# An antibody Fv against a haloarchaeal DUF7344 domain

## The starting interface

The starting design is an antibody Fv of 224 residues, with both variable domains sitting against a DUF7344 domain-containing protein from Haloarculaceae. The target sequence may represent just one domain of that protein. All structures and binding changes described here are a computational model's predictions, and none has been observed experimentally.

Target sequence: MDNTESVQDAATEIESRLSALLHALRALRRRRVVRLLDSSLSEDVVSTRWLARQVAGTENETAPVHATSKQYKNVYNALSQTHLPTLSNANIIVYDPQRQEVRSGPALRLAVLLLDITEPTIEVFYT

Starting design: VH: EVQLQQSGAELVKPGASVKLSCTASGFTDTDYSMHWVKQRPEKGLEWIGRISMDTLDAKYDPKFQDKATITADTSSNTAYLQLSSLTSEDTAVYYCAGIHPSEGNYWGQGTTLTVSS VL: DIQMTQSPASLSASVGETVTITCRASGNIYFQLAWYQQKQGKSPQLLVYNADKLADGVPSRFSGSGSGTQYSLKINSLQPEDFGSYYCQHTLNPPRTFGGGTKLEIK

In silico complex, binder last:
């Protein structure tokens, strides 16, 4: 056993950023939030409620206003408790849990680019 | 169709206060913000501040923080801009803009404020 | 606070020409930039948001580009209805300051 484990090794900042980015993008709901923010008028904040309605509509193949209260609450709780904090830790969004407000973070466009590269590549590979 | 209607022109004396209004129609919910923008004659646009129509939280450019107060009544989809201690520097057209993340970015027609002795 | 420097302040061009207007931010705004058109005597109207996305109904001869602190609005094949004033605005965080504007006049 050698002692090459080094948590203080700052040699690969890119590796650390890549790990955080990939972790943040593992969940479908987080990828949907990224796509929603990329296509929204991000001049101001959006609410967690708005995000939850959009995601609930997409998950259930219906308009956001037609998602049931149970579908909406399930998504809202998952966003507020898990997904928005995870995206915020990766600098993809800026999340204010006190106000339940979300805006685009410094790494949003990077996350979008990764999805734009990988999703079509996966599609081509398996079709 | 989204429309923003602003209150009419105002002629006021220095030292007075004025309250301008902007009413939105056509948004399907209150997940939008109302912004106020100043444009002096032959000058550019200056962002004053905005209010969330959802939370009623307001943010301001620091240069307007002691001049402007932004409030709203969500039941009527109306935002207000109150300007205090008016001087000739406050003579301008004041625009409101409603910004919704998915329904769009819409502007009112502008309200002309003239501060004259 | 982020300051926006817009250039040129005025520009004369003929119908059919291609023009470019630029904005420089005092710090990285991470693509959070809007472009507005204001015709004489009218309210501003959104042309571009998030640096490179066209607002609904905006002709494809308009395009936005840029990253970091440098952003541009390009108008291909200028039409008579394109003359007026143009403003950039960063949308990163309050205050959401505007550039100084560009007046586009017919030559």
């Amino acid at each position: 056993m050698d002692n090459t484990e080094s948590v203080q090794d700052a040699a690969t900042e890119i590796e650390s950023r890549l790990s955080a980015l990939l972790h943040a993008l593992r969940a479908l709901r987080r990828r949907r939030v990224v796509r929603l923010l990329d296509s929204s008028l991000s001049e101001d904040v959006v609410s967690t409620r708005w995000l939850a309605r959009q995601v609930a509509g997409t998950e259930n193949e219906t308009a956001p206003v037609h998602a049931t209260s149970k579908q909406y609450k399930n998504v809202y709780n998952a966003l507020s408790q898990t997904h928005l904090p995870t995206l915020s830790n990766a600098n993809i969004i800026v999340y204010d849990p006190q106000r339940q407000e979300v805006r685009s973070g410094p790494a949003l466009r990077l996350a979008v680019l990764l999805l734009d590269i990988t999703e079509p590549t996966i599609e081509v590979f398996y079709t | 169709e989204v429309q923003l209607q602003q209150s009419g022109a105002e002629l006021v004396k220095p030292g007075a206060s004025v309250k301008l209004s902007c009413t939105a129609s056509g948004f399907t919910d209150t997940d939008y913000s109302m912004h106020w923008v100043k444009q002096r004659p032959e000058k550019g646009l200056e962002w004053i501040g905005r209010i969330s129509m959802d939370t009623l939280d307001a943010k301001y450019d620091p240069k307007f923080q002691d001049k402007a107060t932004i409030t709203a009544d969500t039941s009527s989809n109306t935002a207000y801009l109150q300007l205090s201690s008016l001087t000739s520097e406050d003579t301008a057209v004041y625009y409101c803009a409603g910004i919704h993340p998915s329904e769009g970015n819409y502007w009112g027609q502008g309200t002309t404020l003239t501060v004259s002795s | 606070d982020i300051q926006m420097t817009q250039s040129p302040a005025s520009l004369s061009a003929s119908v059919g020409e291609t023009v470019t207007i630029t904005c420089r931010a005092s710090g990285n705004i991470y693509f959070q930039l809007a472009w507005y058109q204001q015709k004489q005597g009218k309210s501003p109207q959104l042309l571009v948001y998030n640096a490179d996305k066209l607002a609904d109904g905006v002709p494809s001869r308009f395009s936005g580009s840029g990253s970091g602190t440098q952003y541009s609005l390009k108008i291909n094949s200028l039409q008579p209805e394109d003359f007026g004033s143009y403003y950039c605005q960063h949308t990163l965080n309050p205050p959401r300051t505007f550039g100084g504007g560009t007046k586009l006049e017919i030559k």

Residues are numbered sequentially along each chain, without an antibody numbering scheme.

The target loop containing Leu41, Ser42, Glu43 and Asp44 lies between the two antibody chains. On one side, heavy-chain aspartates pair with target Arg49 and Arg53, on a helix, and with Arg99. On the other, the light chain meets target Asp38 and the stretch from Arg103 to Arg109. Each round makes one change to the parent sequence, meaning the best design up to that point.

## The flanks of the central loop

Round 1 makes heavy-chain Ser33Tyr, in CDR-H1. The predicted effect on affinity is beneficial. The serine touches and hydrogen-bonds to target Asp44, whereas the tyrosine lies against target Val45 and hydrogen-bonds to Glu101. Elsewhere, heavy-chain Ser102 gains a hydrogen bond to target Trp50 and light-chain Arg96 a salt bridge to Glu43, while light-chain Tyr49 and Asn50 lose bonds to the target backbone.

Tyrosine probably suits this site because its ring can cover a nonpolar side chain while its hydroxyl reaches a carboxylate too distant for serine. The change is carried forward.

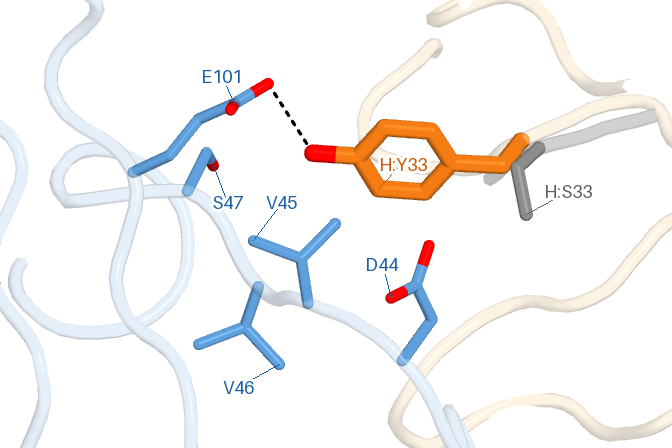
Heavy-chain Ser33Tyr is shown with target Asp44, Val45, Val46, Ser47 and Glu101, with the old side chain in gray, the new one in orange and target residues in blue. Each close-up shows one of several predicted models, with close polar atoms joined by dashes; only those that persist from model to model count as bonds in the text.

Round 2 makes light-chain Lys53Leu, in CDR-L2. In the model, this renders the binder far less sticky toward the target. The lysine rests against target Asp38 and forms a salt bridge with it, though it also lies near the like-charged Arg109. The variant cannot be placed reliably on the target, so the leucine's contacts are unknown. A plausible reading is that pairing with Asp38 matters more than relieving repulsion from Arg109. Lys53 stays.

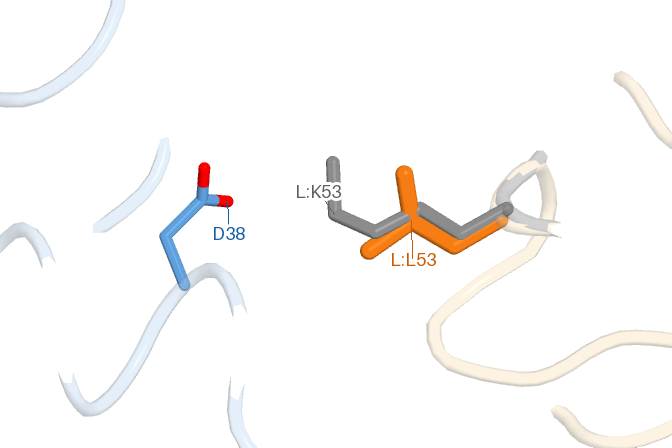
Light-chain Lys53Leu is shown near target Asp38, with the variant laid onto the parent's pose.

Round 3 makes light-chain Leu92Phe, in CDR-L3, which pushes predicted binding upward. Both residues hydrogen-bond through their backbone to target Arg103, and the phenylalanine adds contact with target Pro106. Heavy-chain Tyr33 also settles against target Glu101, and heavy-chain Asp57 against Arg99. Light-chain Lys53 loses its packing against target Asp38 and its proximity to Arg109.

An aromatic ring may fill this edge of the interface better than leucine, although the shifts elsewhere could contribute. Phe92 joins heavy-chain Tyr33 in the parent sequence.

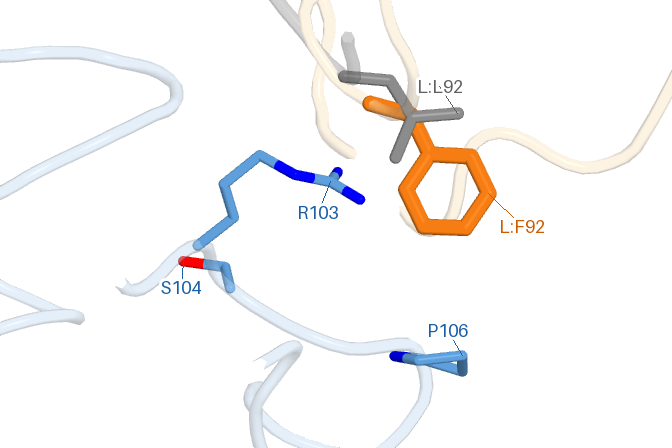
Light-chain Leu92Phe is shown with target Arg103, Ser104 and Pro106.

## Charged contacts and the Pro106 edge

Round 4 makes heavy-chain Asp54Tyr, in CDR-H2. This mutant should bind the target about as avidly as the parent sequence does. The aspartate both touches target Arg49 and forms a salt bridge with it, and the tyrosine keeps only the packing. A ring lying along an arginine may be a fair substitute for the charge pair. Asp54 is retained.

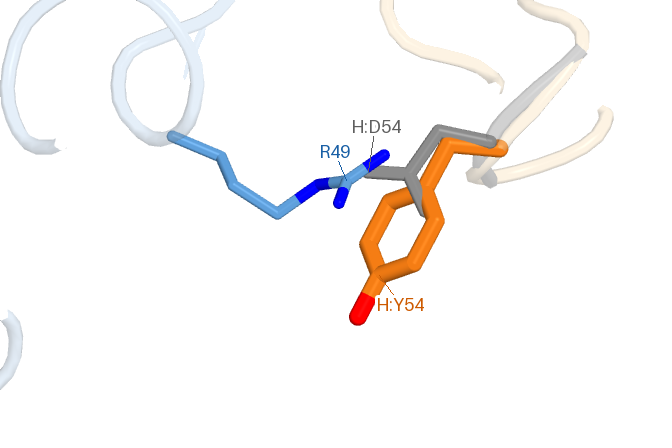
Heavy-chain Asp54Tyr is shown with target Arg49.

Round 5 makes heavy-chain Asn105Asp, in CDR-H3. This form of the binder is predicted to grip the target less tightly. In the parent, the asparagine hydrogen-bonds to target Glu43, but the aspartate finds no lasting partner. Other heavy-chain contacts also disappear: Asp29 with target Arg53, Thr30 with Arg49, and Arg50 with Val45.

The two side chains are almost the same shape, so the likely cause is chemical. An amide that donates a hydrogen bond to the glutamate becomes a carboxylate that repels it. Asn105 stays.

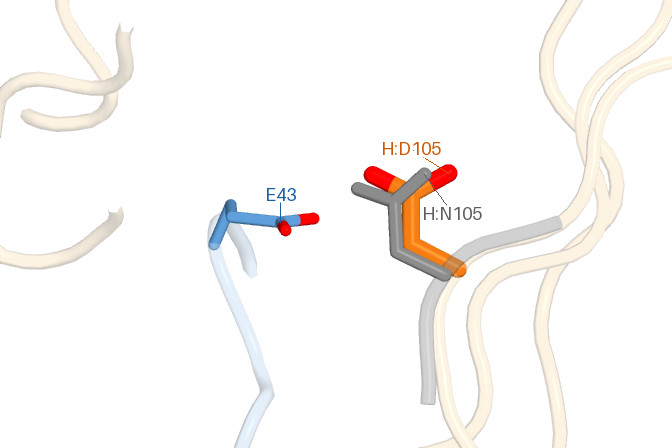
Heavy-chain Asn105Asp is shown with target Glu43.

Round 6 makes light-chain Phe92Tyr, and essentially no effect on affinity is expected. The backbone hydrogen bond to target Arg103 survives, but the contact with Pro106 does not. Since tyrosine does as well without it, that contact alone is unlikely to explain phenylalanine's advantage over leucine. Aromatic size or shape is the more consistent explanation. The parent keeps Phe92.

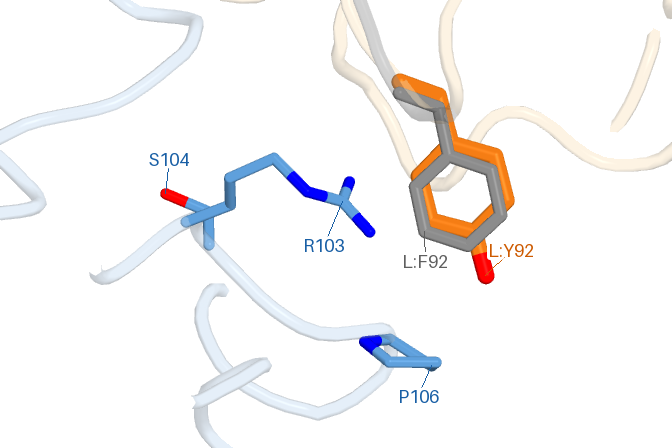
Light-chain Phe92Tyr is shown with target Arg103, Ser104 and Pro106.

Round 7 makes heavy-chain Asp29Gly, in CDR-H1, leaving the modelled binder no more or less sticky toward the target. The salt bridge to target Arg53 is lost, and glycine puts nothing in its place. That pair appears dispensable, perhaps because heavy-chain Asp31 also engages Arg53. The change is not adopted.

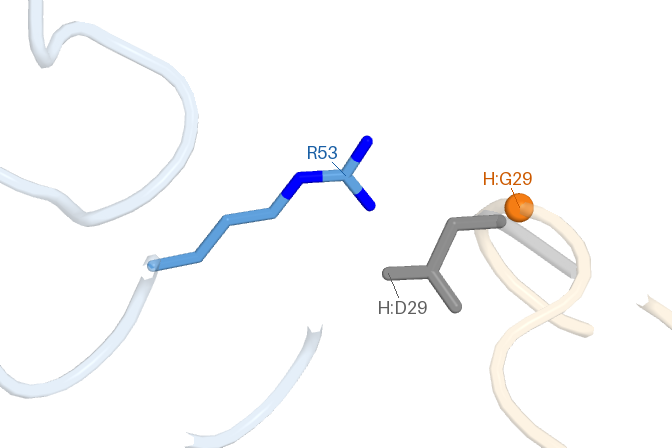
Heavy-chain Asp29Gly is shown with target Arg53.

## The light-chain framework

Round 8 makes light-chain Tyr49Lys, just before CDR-L2, and this moves computed binding upward. In the parent, the tyrosine simply rests against target Leu41. The lysine keeps that contact, extends along Glu43, and hydrogen-bonds to the backbone of target Asp38 and Ser40. Light-chain Ala34 now touches target Glu43, light-chain Gln32 bonds to the backbone of Gly105, and heavy-chain His35 packs against Asp44. Light-chain Lys53 gives up a bond to the Asp38 backbone.

Lysine probably fits because its flexible hydrocarbon stem preserves the packing while its amino group reaches backbone carbonyls. Positive charge should also suit this acidic stretch, although Lys49 forms no salt bridge. The change enters the parent sequence.

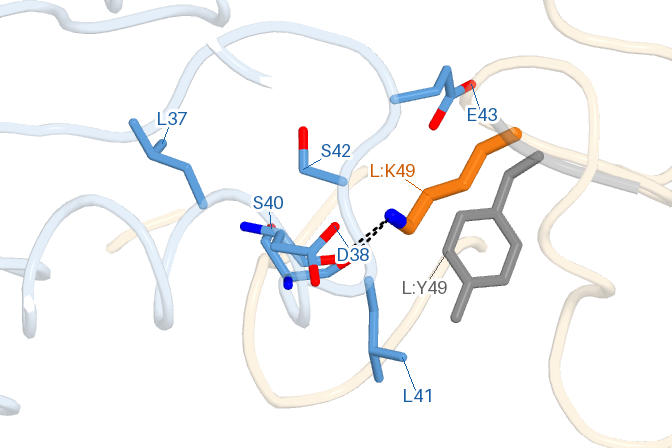
Light-chain Tyr49Lys is shown with target Leu37, Asp38, Ser40, Leu41, Ser42 and Glu43.

## Around the target's arginines

Round 9 makes heavy-chain Asp57Phe, in CDR-H2. The mutant is expected to bind about as avidly as the parent. The aspartate forms a salt bridge with target Arg99 but sits close to the like-charged Glu101. Phenylalanine still lies against Arg99 and removes both the attraction and the repulsion, and heavy-chain Lys59 is no longer close to Arg99. These effects may cancel. Asp57 remains.

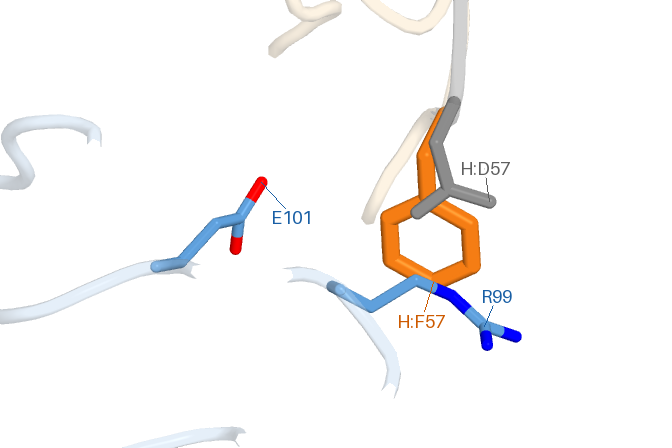
Heavy-chain Asp57Phe is shown with target Arg99 and Glu101.

Round 10 makes light-chain Phe31Leu, in CDR-L1, giving a form predicted to grip the target just as tightly. Either side chain lies against target Arg109, which suggests that nonpolar bulk is enough here. The bond to the target Asp38 backbone passes from light-chain Lys49 to Lys53, and light-chain Ala34 loses touch with Glu43, at no apparent net cost. Phe31 is kept.

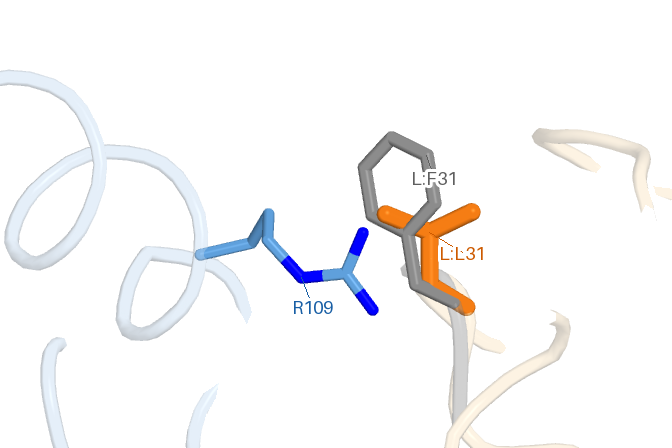
Light-chain Phe31Leu is shown with target Arg109.

Round 11 makes heavy-chain Asp31Tyr, in CDR-H1. No appreciable effect on affinity is predicted. The aspartate forms salt bridges with target Arg49 and Arg53 and touches Trp50, while the tyrosine packs against all of them. The Asp38 backbone bond again passes between the light-chain lysines. As at heavy-chain position 54, aromatic contact seems to make up for lost charge pairing on this helix. Asp31 stays.

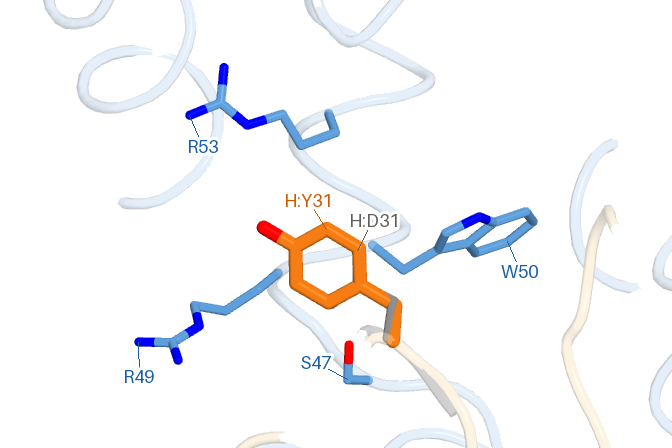
Heavy-chain Asp31Tyr is shown with target Ser47, Arg49, Trp50 and Arg53.

Round 12 makes light-chain Asn93Asp, in CDR-L3, which renders the binder neither more nor less sticky in the model. A hydrogen bond to target Arg103 becomes a salt bridge. The added attraction may be offset by the cost of stripping water from a carboxylate. The same substitution is unfavorable beside target Glu43 in round 5, so its effect evidently depends on the surroundings. Asn93 is retained.

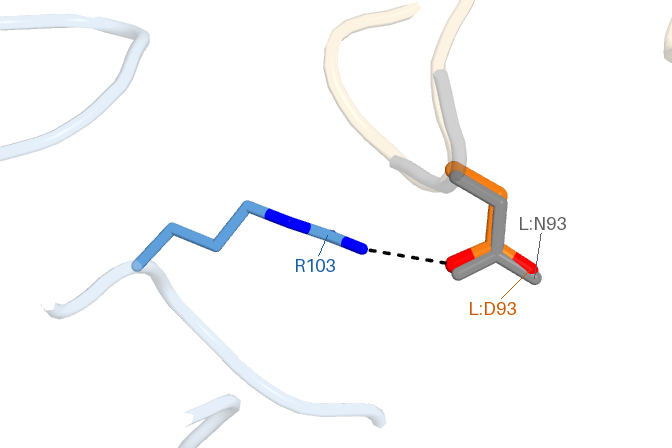
Light-chain Asn93Asp is shown with target Arg103.

## Light-chain loops facing Leu41, Asp44 and Pro106

Round 13 makes light-chain Asp56Gly, in CDR-L2, and predicted binding goes essentially nowhere. The aspartate only grazes target Leu41, and the glycine makes no persistent contact, so there is probably little to lose. Heavy-chain His35 gains a hydrogen bond to target Asp44, while light-chain Ala34 loses its contact with Glu43 and light-chain Lys49 its bond to Asp38. The parent is unchanged.

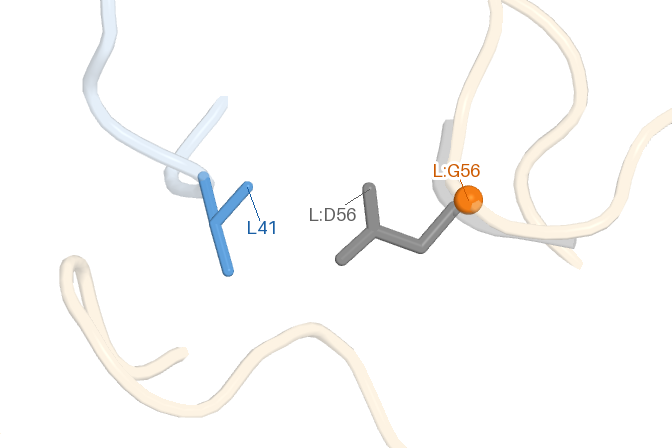
Light-chain Asp56Gly is shown with target Leu41.

Round 14 makes light-chain Arg96Lys, in CDR-L3. The mutant should bind much as the parent does. Arginine forms salt bridges with target Glu43 and Asp44, whereas lysine keeps the bridge and packing with Asp44 alone. Light-chain Ala34 and Leu46 also lose contact with Glu43, and light-chain Lys53 gains a bond to the Asp38 backbone. A positive charge beside Asp44 may be sufficient, though no uncharged residue is tested here. Arg96 stays.

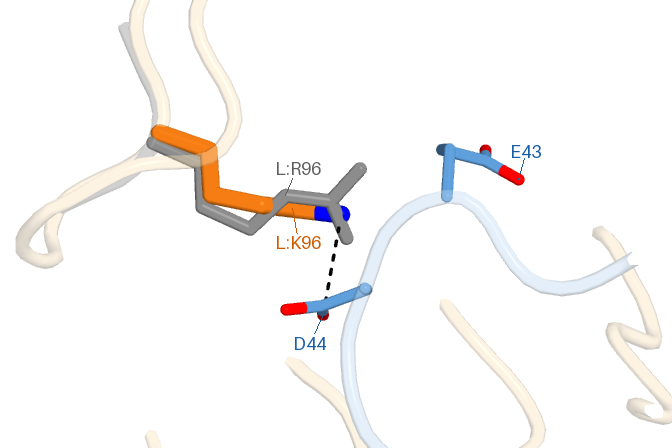
Light-chain Arg96Lys is shown with target Glu43 and Asp44.

Round 15 makes light-chain Tyr30His, in CDR-L1. This form is computed to grip the target about as tightly as the parent. Both rings lie against target Pro106, so the smaller one appears adequate. Hydrogen bonds appear from heavy-chain Thr30 to target Arg49, heavy-chain His35 to Asp44, and light-chain Lys53 to Asp38, without a net benefit. Tyr30 is kept.

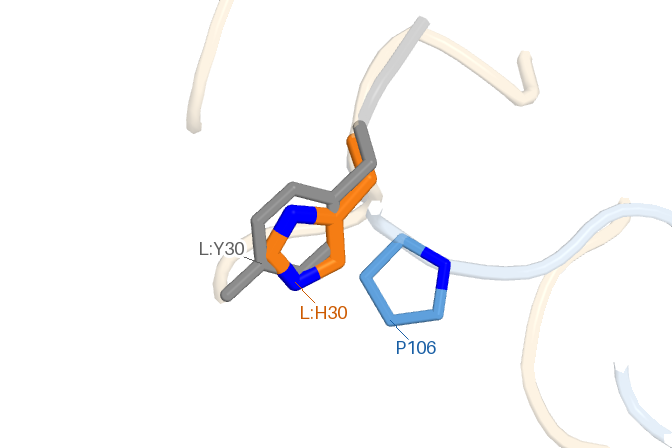
Light-chain Tyr30His is shown with target Pro106.

## The assembled interface

The best design is the one from round 8, combining heavy-chain Ser33Tyr with light-chain Tyr49Lys/Leu92Phe. It is predicted to bind far better than the starting design, and its interface is modelled with confidence.

Final design: VH: EVQLQQSGAELVKPGASVKLSCTASGFTDTDYYMHWVKQRPEKGLEWIGRISMDTLDAKYDPKFQDKATITADTSSNTAYLQLSSLTSEDTAVYYCAGIHPSEGNYWGQGTTLTVSS VL: DIQMTQSPASLSASVGETVTITCRASGNIYFQLAWYQQKQGKSPQLLVKNADKLADGVPSRFSGSGSGTQYSLKINSLQPEDFGSYYCQHTFNPPRTFGGGTKLEIK

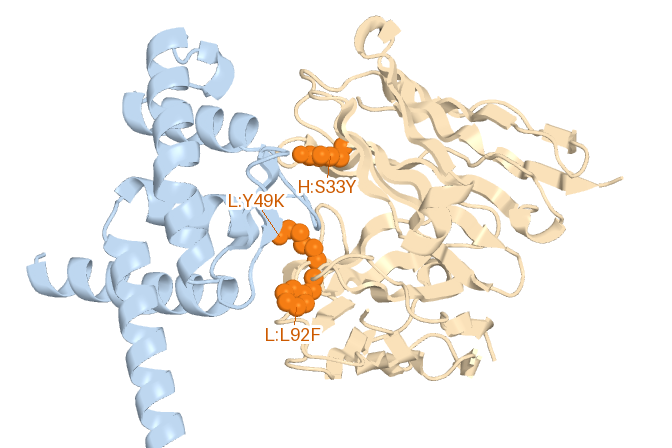
The whole final complex is shown with the target in pale blue, the binder in pale orange and the side chains that differ from the start as orange spheres.

## What the target asks of a binder

The predictions favor hydrogen-bond donors and positive charge around the target's acidic stretch from Asp38 to Asp44. That means lysine at light-chain 49 to reach the backbone, lysine at light-chain 53 to pair with Asp38, and asparagine at heavy-chain 105 facing Glu43. Arginine or lysine serves at light-chain 96, beside Asp44.

They also favor aromatic residues on the flanks: tyrosine at heavy-chain 33, spanning target Val45 and Glu101, and phenylalanine or tyrosine at light-chain 92, near target Arg103 and Pro106.

Contacts with the target's arginines are more forgiving. Heavy-chain aspartates 29, 31, 54 and 57 can each be replaced at little predicted cost, though they are not tested together, and an extra salt bridge to target Arg103 brings no clear gain. Light-chain 30, 31 and 56 also tolerate the changes tried. The predictions argue against placing a carboxylate opposite target Glu43 and, most strongly, against replacing the lysine that pairs with Asp38 with a nonpolar residue such as leucine.